Interviewer: An arginine on a helix stands out at this site on a pyridoxamine 5'-phosphate oxidase N-terminal domain-containing protein from Mycobacterium.

The target is: MGEFDPKLRFAQSPVARLATSTPDGTPHLVPVVFALGARRPAEATGADVIYTAVDAKRKTTQRLRRLANLEHNPRASVLVDSYADDWTQLWWVRADGVAAIHRDGEVMRAAYRLLRAKYTQYQSVPLNGPVIAIAVQRWASRHA

The starting antibody Fv is: VH: QVQLQESGPGLVKPSETLSLTCTVSGFSIRYYEWHWVRQAPGKGLEWLGVILNNGQALYNTPFTSRLTISVDTSKNQFSLKLSSVTAADTAVYYCARLNSDDSLHWGQGTLVTVSS VL: EIVLTQSPDFQSVTPKEKVTITCRASQSVGNNLHWYQQKPDQSPKLLIKHASKLDSGIPSRFSGSGSGTDFTLTINSLEAEDAATYYCQQSNGAVDTFGQGTKLEIK

Folding the sequences together gives this model.
């Protein structure tokens, strides 16, 4: 029996790919750093939440596009994978969910703490921009 | 309403490991952030660390080599271990929950004395 | 690390006086600064959250102000029961910190 734990593999991965869509349905895919956390008990469904921060200081076209996409269509997918030449070691994990954008408040602050815990760079690089919080509705995975 | 109960030995010998447990009633430990803070006699409050809602811990810098904070969701408990203690580690130890408004809800505290 | 420096360290005060305690942060904490009161042999008690919001059940003689790096706790008409040690705490960084404390005693 495999000891494959998809949520753990997802949470430990340093980089994911965030998929969003433009208003006309065109796919948009970017690498992100992220943290996996949980929602507080007052939210009755879907305990898993993926957090990623947007740099407020550098408002590039790509950063603005992902926020605009999610404001129009909050559906998002987040993928991590592992490649090795030994194909018995391949795996991927995908989370599909609904995004909300937080520009202030407890969700944003909780996300910042989770990101600082996962990435030592955020202990010196400021977190001061919006947070994308993706409430996971479905997990999918494959491993050899 | 929420109850936080610190427990553990009140006396620890120098060079040994101080071990404390906080038992949580009324709330599931899984969904909150849980802190440890201490106060040496006659001194101010010293933040030790936090365990986040995903099980990761952050520690105050002086304690990173000696401090471990862990959670046991099945027992609704979180714990502190501080290794290689000296008399300077004598303090009242508080556990606390972070509320949604970023305030701390404190336990009663437990005195731990480090002495031979 | 965000250092919080309180002033004064100690103050002897007369009842009904206005008392002001300051907290200065070494870098901006926005409004993520909270004030606690601690009486001898008790756990700290929250007074003010997010710089200026009075916690439920706290007397209106307490107020807080400030943002960024400079914060003030005010007791507008001191009562004898307000003799305690007061701490500011920031929750903006990866590591929380407390000020060193301000002890108020009654003359």
């Amino acid at each position: 029996m495999g000891e494959f734990d998809p949520k753990l593999r997802f949470a430990q991965s340093p980089v994911a790919r965030l998929a969003t869509s433009t208003p006309d349905g065109t796919p948009h895919l970017v690498p992100v750093v992220f943290a996996l956390g949980a929602r507080r008990p007052a939210e009755a469904t879907g305990a898993d939440v993926i957090y990623t921060a947007v740099d407020a200081k550098r408002k590039t076209t790509q950063r603005l596009r992902r926020l605009a996409n999610l404001e129009h269509n909050p559906r998002a997918s987040v993928l991590v994978d592992s490649y090795a030449d030994d194909w018995t070691q391949l795996w991927w994990v995908r989370a599909d969910g609904v995004a909300a954008i937080h520009r202030d408040g407890e969700v944003m602050r909780a996300a910042y703490r989770l990101l600082r815990a996962k990435y030592t760079q955020y202990q010196s690089v400021p977190l001061n921009g919006p947070v994308i919080a993706i409430a996971v509705q479905r997990w999918a995975s494959r491993h050899a | 309403q929420v109850q936080l109960q610190e427990s553990g030995p009140g006396l620890v010998k120098p060079s040994e490991t101080l071990s404390l447990t906080c038992t949580v009633s009324g709330f599931s430990i899984r969904y909150y952030e849980w802190h440890w803070v201490r106060q040496a006699p006659g001194k101010g409050l010293e933040w030790l660390g936090v365990i986040l809602n995903n099980g990761q811990a952050l520690y105050n810098t002086p304690f990173t080599s000696r401090l471990t904070i862990s959670v046991d969701t099945s027992k609704n408990q979180f714990s502190l271990k501080l290794s290689s203690v000296t008399a300077a580690d004598t303090a009242v130890y508080y556990c606390a929950r972070l509320n949604s408004d970023d305030s701390l809800h404190w336990g009663q505290g437990t005195l731990v004395t480090v002495s031979s | 690390e965000i250092v919080l420096t309180q002033s004064p360290d100690f103050q002897s005060v007369t009842p009904k006086e206005k008392v002001t305690i300051t907290c200065r942060a070494s870098q901006s904490v926005g409004n993520n600064l909270h004030w606690y009161q601690q009486k001898p042999d008790q756990s700290p008690k929250l007074l003010i959250k997010h710089a200026s919001k009075l916690d439920s059940g706290i007397p209106s003689r307490f107020s807080g102000s400030g943002s960024g790096t400079d914060f003030t706790l005010t007791i507008n008409s001191l009562e004898a029961e307000d003799a305690a040690t007061y701490y500011c705490q920031q929750s903006n960084g990866a590591v929380d910190t407390f000020g060193q404390g301000t002890k108020l005693e009654i003359k």

How do they meet?

Designer: That arginine, R109, forms a salt bridge with H:D102, while CDR-H2 reaches the strand at L36 to A38. H: and L: mark the heavy and light chains, numbered sequentially; target residues have no prefix. Every structure, gain, loss and tie here is a computational estimate, not a measurement.

Interviewer: What comes of G to K at position L:30 with N to Y at position L:32?

Designer: In CDR-L1, L:G30 has no stable contact and L:N32 grazes R109. The pair ranks far higher and becomes the template, the design that further mutations build on. L:K30 brushes M108, while L:Y32 lies against R109 and hydrogen-bonds to it and D104. The ring plausibly supports the arginine, though neither mutation is isolated.

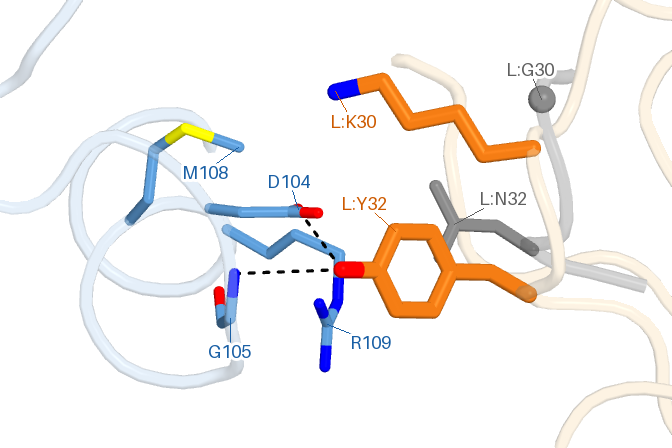
N to Y at L:32 and G to K at L:30, old side chains gray and new orange, with target D104, M108 and R109 in blue. Here and below, any dashes link polar atoms that lie close in one sampled model; some don't hold up in repeat predictions, and the text doesn't count them.

Interviewer: And N to D at position H:53 with Y to N at position L:32?

Designer: H:N53, in CDR-H2, hydrogen-bonds to the A38 backbone; L:Y32 holds D104 and R109. Predicted binding is much weaker. H:D53 loses the backbone bond, and L:N32 keeps only a hydrogen bond to R109. Either loss could matter.

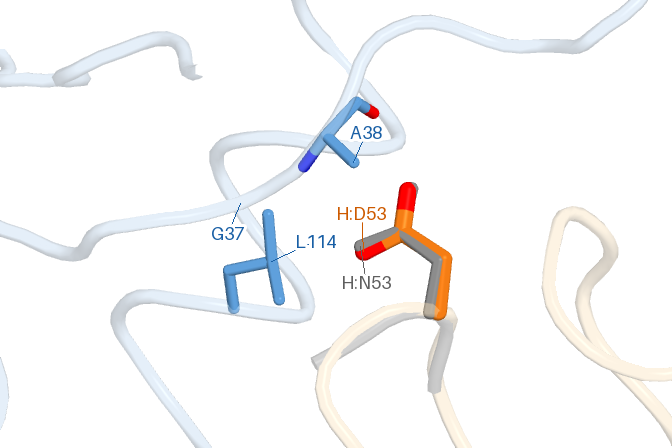
N to D at H:53, with target G37, A38 and L114.

Interviewer: What about L to D at position H:104?

Designer: This CDR-H3 leucine makes no lasting target contact. The mutation ranks higher and joins the template. The aspartate makes none either, but H:E33 replaces H:D102 as the salt-bridge partner of R109, suggesting an indirect effect.

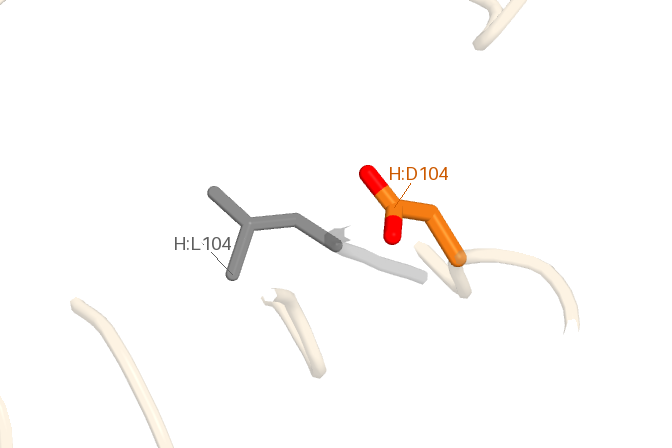
L to D at H:104, with the old binder laid onto the new pose.

Interviewer: How about Q to D at position H:56 with A to L at position L:94?

Designer: H:Q56 rests on A117 and bonds to its backbone; L:A94, in CDR-L3, skims R113 and R116. The predicted effect is strongly negative. L:L94 gains packing against R116 and Q123, but H:D56 hardly reaches A117, perhaps because it is shorter and lacks a side-chain hydrogen-bond donor.

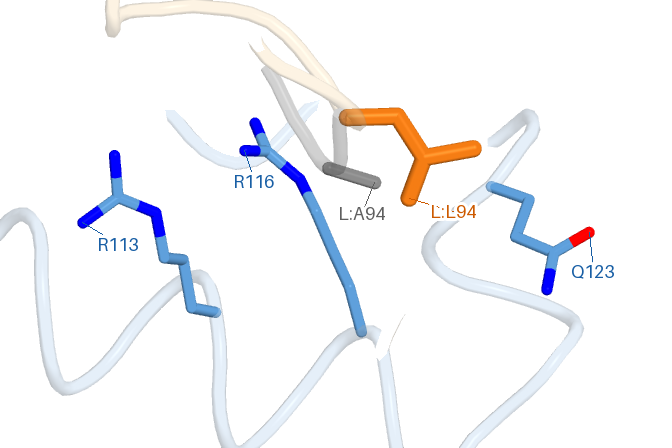
A to L at L:94, with target R113, R116 and Q123.

Interviewer: And L to D at position H:58 with Y to I at position L:32?

Designer: H:L58 lies against R113 and A117; L:Y32 now covers G105 and R109, bonding to the G105 backbone. This step ranks far lower. No reliable pose emerges, so lost packing is only a possible cause.

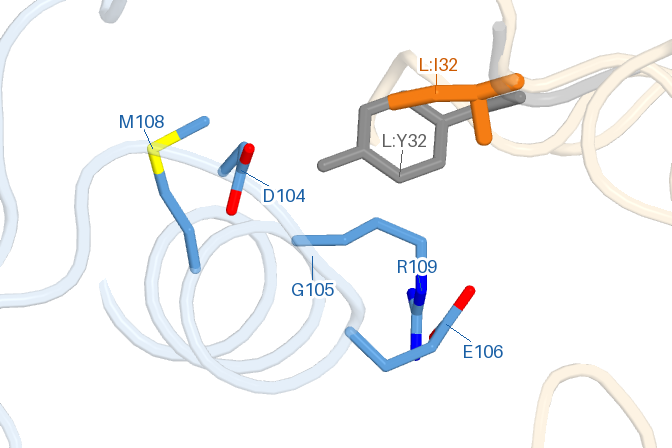
Y to I at L:32, laid onto the earlier pose, with target G105, M108 and R109.

Interviewer: What follows from E to D at position H:33 with H to R at position L:50?

Designer: H:E33, in CDR-H1, pairs with R109 and R113; L:H50, in CDR-L2, touches and hydrogen-bonds to E106. The step is predicted to be advantageous, and both mutations enter the template. H:D33 forms a salt bridge with R40, and L:R50 with D104. These charge pairings may fit better, but their shares cannot be separated.

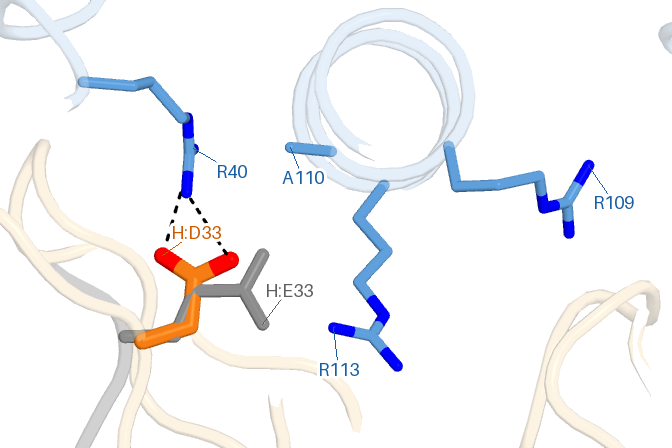
E to D at H:33, with target R40, R109 and R113.

Interviewer: And D to T at position H:33 with R to Q at position L:50?

Designer: The old residues make those bridges to R40 and D104. Predicted binding is far weaker. The pose is uncertain, but neutral side chains cannot form either salt bridge, a likely cost.

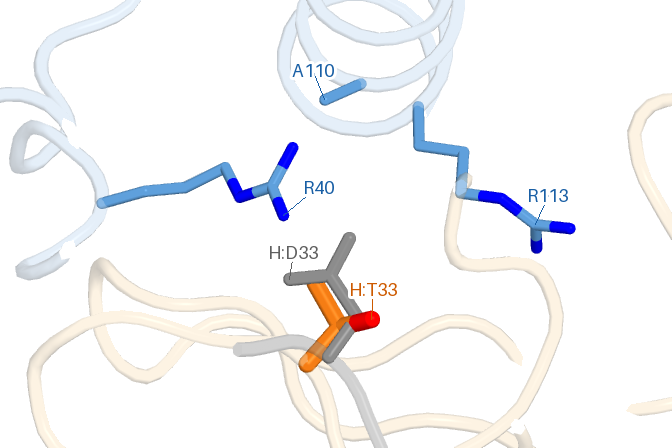
D to T at H:33, with target R40, A110 and R113.

Interviewer: What about Q to L at position H:56 with N to G at position L:92?

Designer: H:Q56 rests on A117. L:N92 lies against R109 and hydrogen-bonds to it, with backbone bonds to R109 and R116 too. The variant ranks lower. H:L56 contacts A117 and K118, but L:G92 merely grazes R116, so releasing R109 may be responsible.

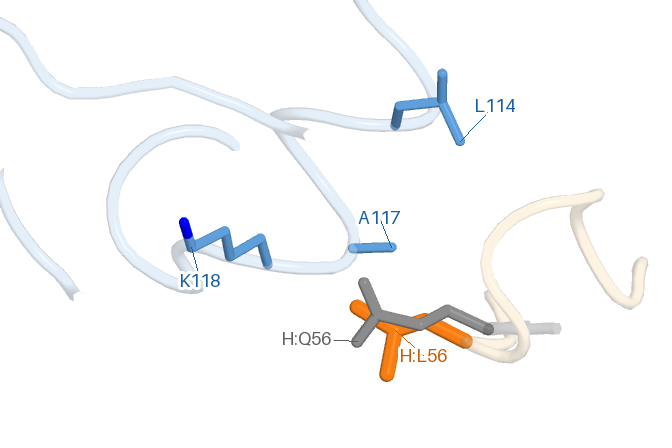
Q to L at H:56, with target L114, A117 and K118.

Interviewer: How does D to S at position H:33 fare with N to V at position L:92?

Designer: H:D33 pairs with R40; L:N92 holds R109 and R116. This is predicted to be very damaging. H:S33 has no stable contact, and L:V92 keeps only the backbone bond to R116. Losing polar partners for R40 and R109 probably contributes.

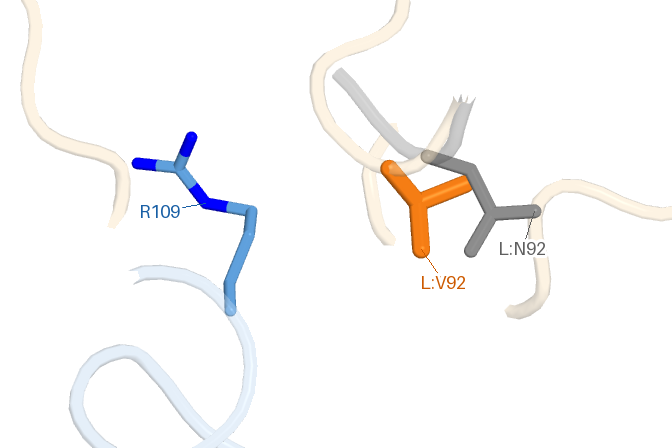
N to V at L:92, with target R109.

Interviewer: And D to Y at position H:33 with N to W at position H:53?

Designer: The old residues engage R40 and the A38 backbone, respectively. The design ranks far lower. It has no dependable pose; two large rings may crowd places suited to short polar groups.

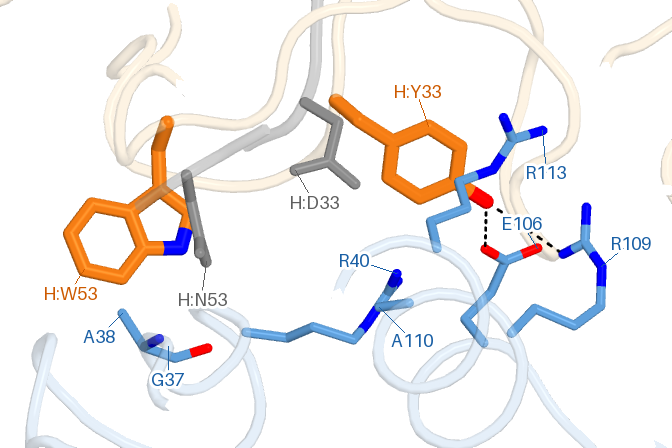
N to W at H:53 and D to Y at H:33, with target A38, R40 and R113.

Interviewer: What does N to Y at position H:53 do?

Designer: H:N53 sits against A38, bonded to its backbone. The predicted effect is large and negative. Tyrosine touches G37, A38, R40 and L114 but loses that hydrogen bond, which extra packing apparently cannot replace.

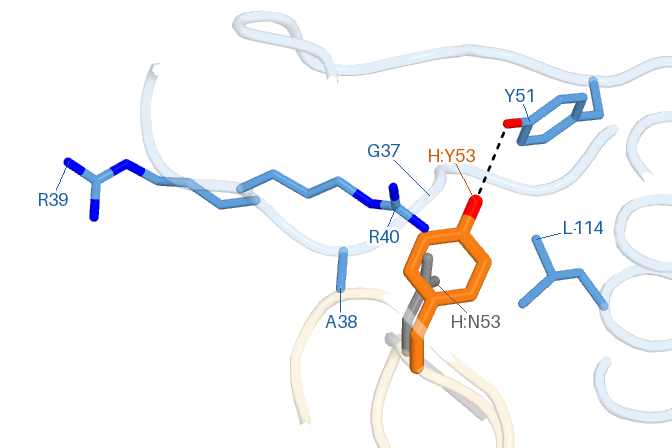
N to Y at H:53, with target G37, A38, R40 and L114.

Interviewer: And A to G at position H:57?

Designer: This CDR-H2 alanine only brushes A117. The rank is about level, so the template stays. Glycine brushes A117 too, suggesting the methyl group contributes little.

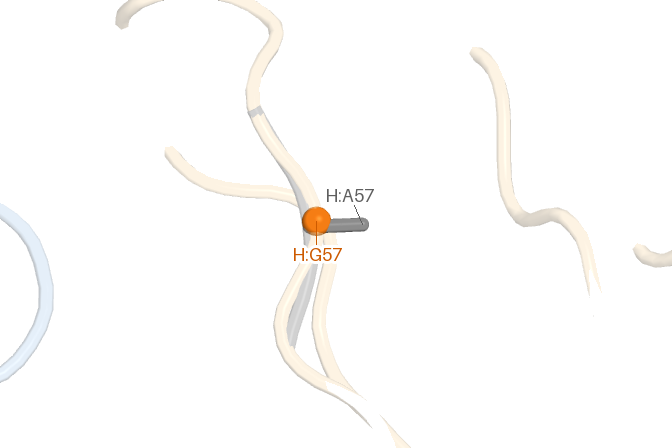
A to G at H:57 in close-up.

Interviewer: What about N to D at position L:92?

Designer: L:N92 bonds to R109 and R116. The mutation is predicted to be tolerated, without a clear gain, and is not kept. L:D92 retains the packing and backbone bond at R109 and adds a salt bridge there, perhaps offsetting the lost R116 bond.

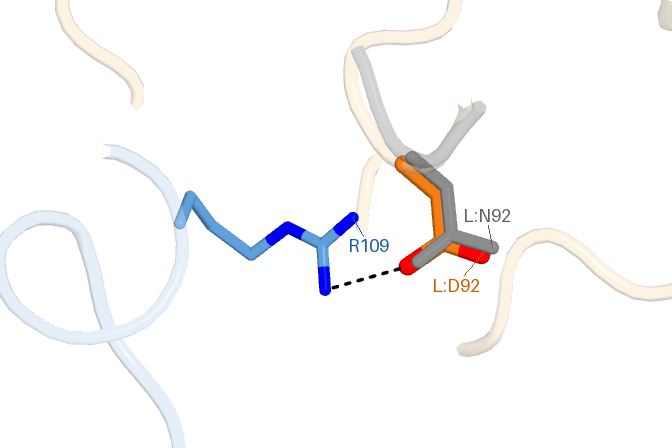
N to D at L:92, with target R109.

Interviewer: And G to A at position L:93?

Designer: L:G93 hydrogen-bonds to R116 through its backbone. Predicted binding hardly changes, and glycine stays. Alanine only skims R109 and R116, so that bond seems dispensable.

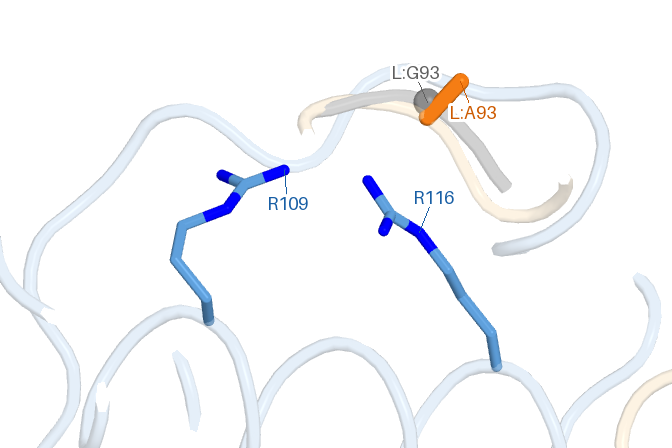
G to A at L:93, with target R109 and R116.

Interviewer: How about Y to E at position H:31?

Designer: H:Y31 leans on P41 in a target loop. The predicted effect is roughly neutral, leaving the template unchanged. Glutamate keeps the P41 contact and pairs with R39, a bridge that may only repay the cost of shedding water.

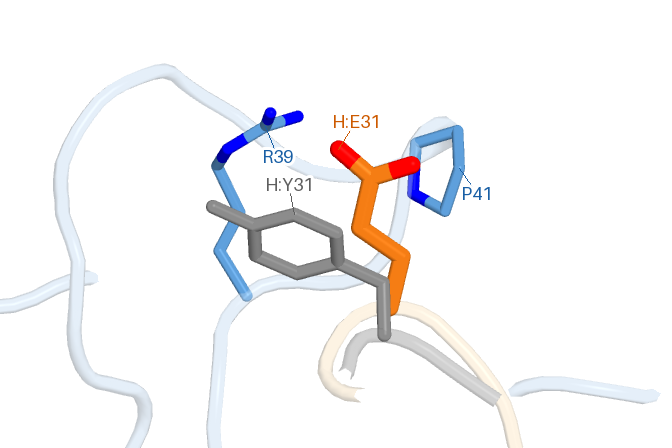
Y to E at H:31, with target R39 and P41.

Interviewer: And R to S at position H:30 with D to E at position H:33?

Designer: H:R30 grazes A38; H:D33 pairs with R40. Together the mutations rank lower. H:S30 has no stable contact, and H:E33 turns to R109, which loses its backbone bonds from L:S91 and L:N92. The longer acid may disturb that network, though its effect is not isolated.

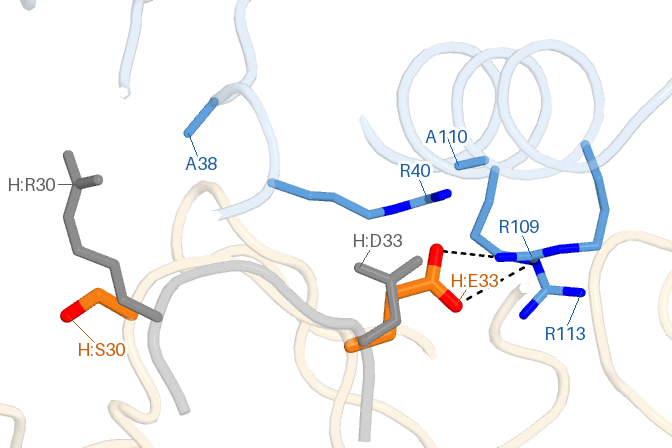
D to E at H:33 and R to S at H:30, with target A38, R40 and R109.

Interviewer: Which design ranks highest overall?

Designer: The one carrying L:K30, L:Y32, L:R50, H:D33 and H:D104. It ranks far higher than the start, with a confidently predicted interface.

Its sequence is: VH: QVQLQESGPGLVKPSETLSLTCTVSGFSIRYYDWHWVRQAPGKGLEWLGVILNNGQALYNTPFTSRLTISVDTSKNQFSLKLSSVTAADTAVYYCARLNSDDSDHWGQGTLVTVSS VL: EIVLTQSPDFQSVTPKEKVTITCRASQSVKNYLHWYQQKPDQSPKLLIKRASKLDSGIPSRFSGSGSGTDFTLTINSLEAEDAATYYCQQSNGAVDTFGQGTKLEIK

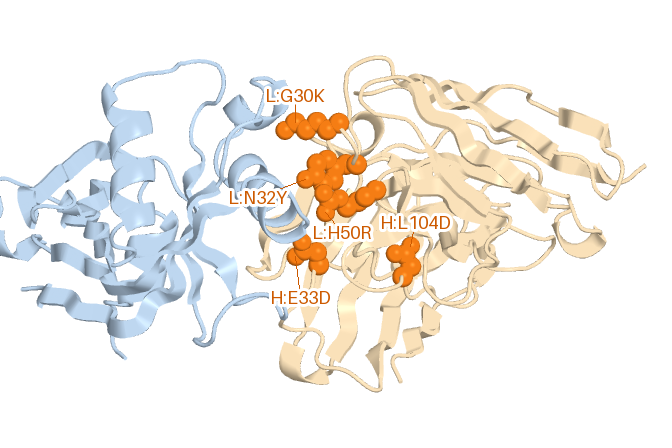
The final complex, target pale blue and binder pale orange, with side chains that differ from the start as orange spheres.

Interviewer: What does this target want from a binder?

Designer: The predictions favor a small amide at H:53 for the A38 backbone, with H:L52, H:N54, H:Q56 and H:L58 lying along the helix from R113 to A117. They also favor aspartate over leucine at H:104, outside direct contact. Paired mutations suggest a short acid at H:33 for R40, arginine at L:50 for D104, and tyrosine at L:32 against R109, which accepts either asparagine or aspartate at L:92.

They disfavor a bulky ring at H:53 and, again from pairs, acids at H:53, H:56 or H:58, neutral residues at H:33, and glycine or valine at L:92. Although the site is rich in arginine, an extra salt bridge does not by itself strengthen predicted binding: position and side-chain length seem to matter as much as charge.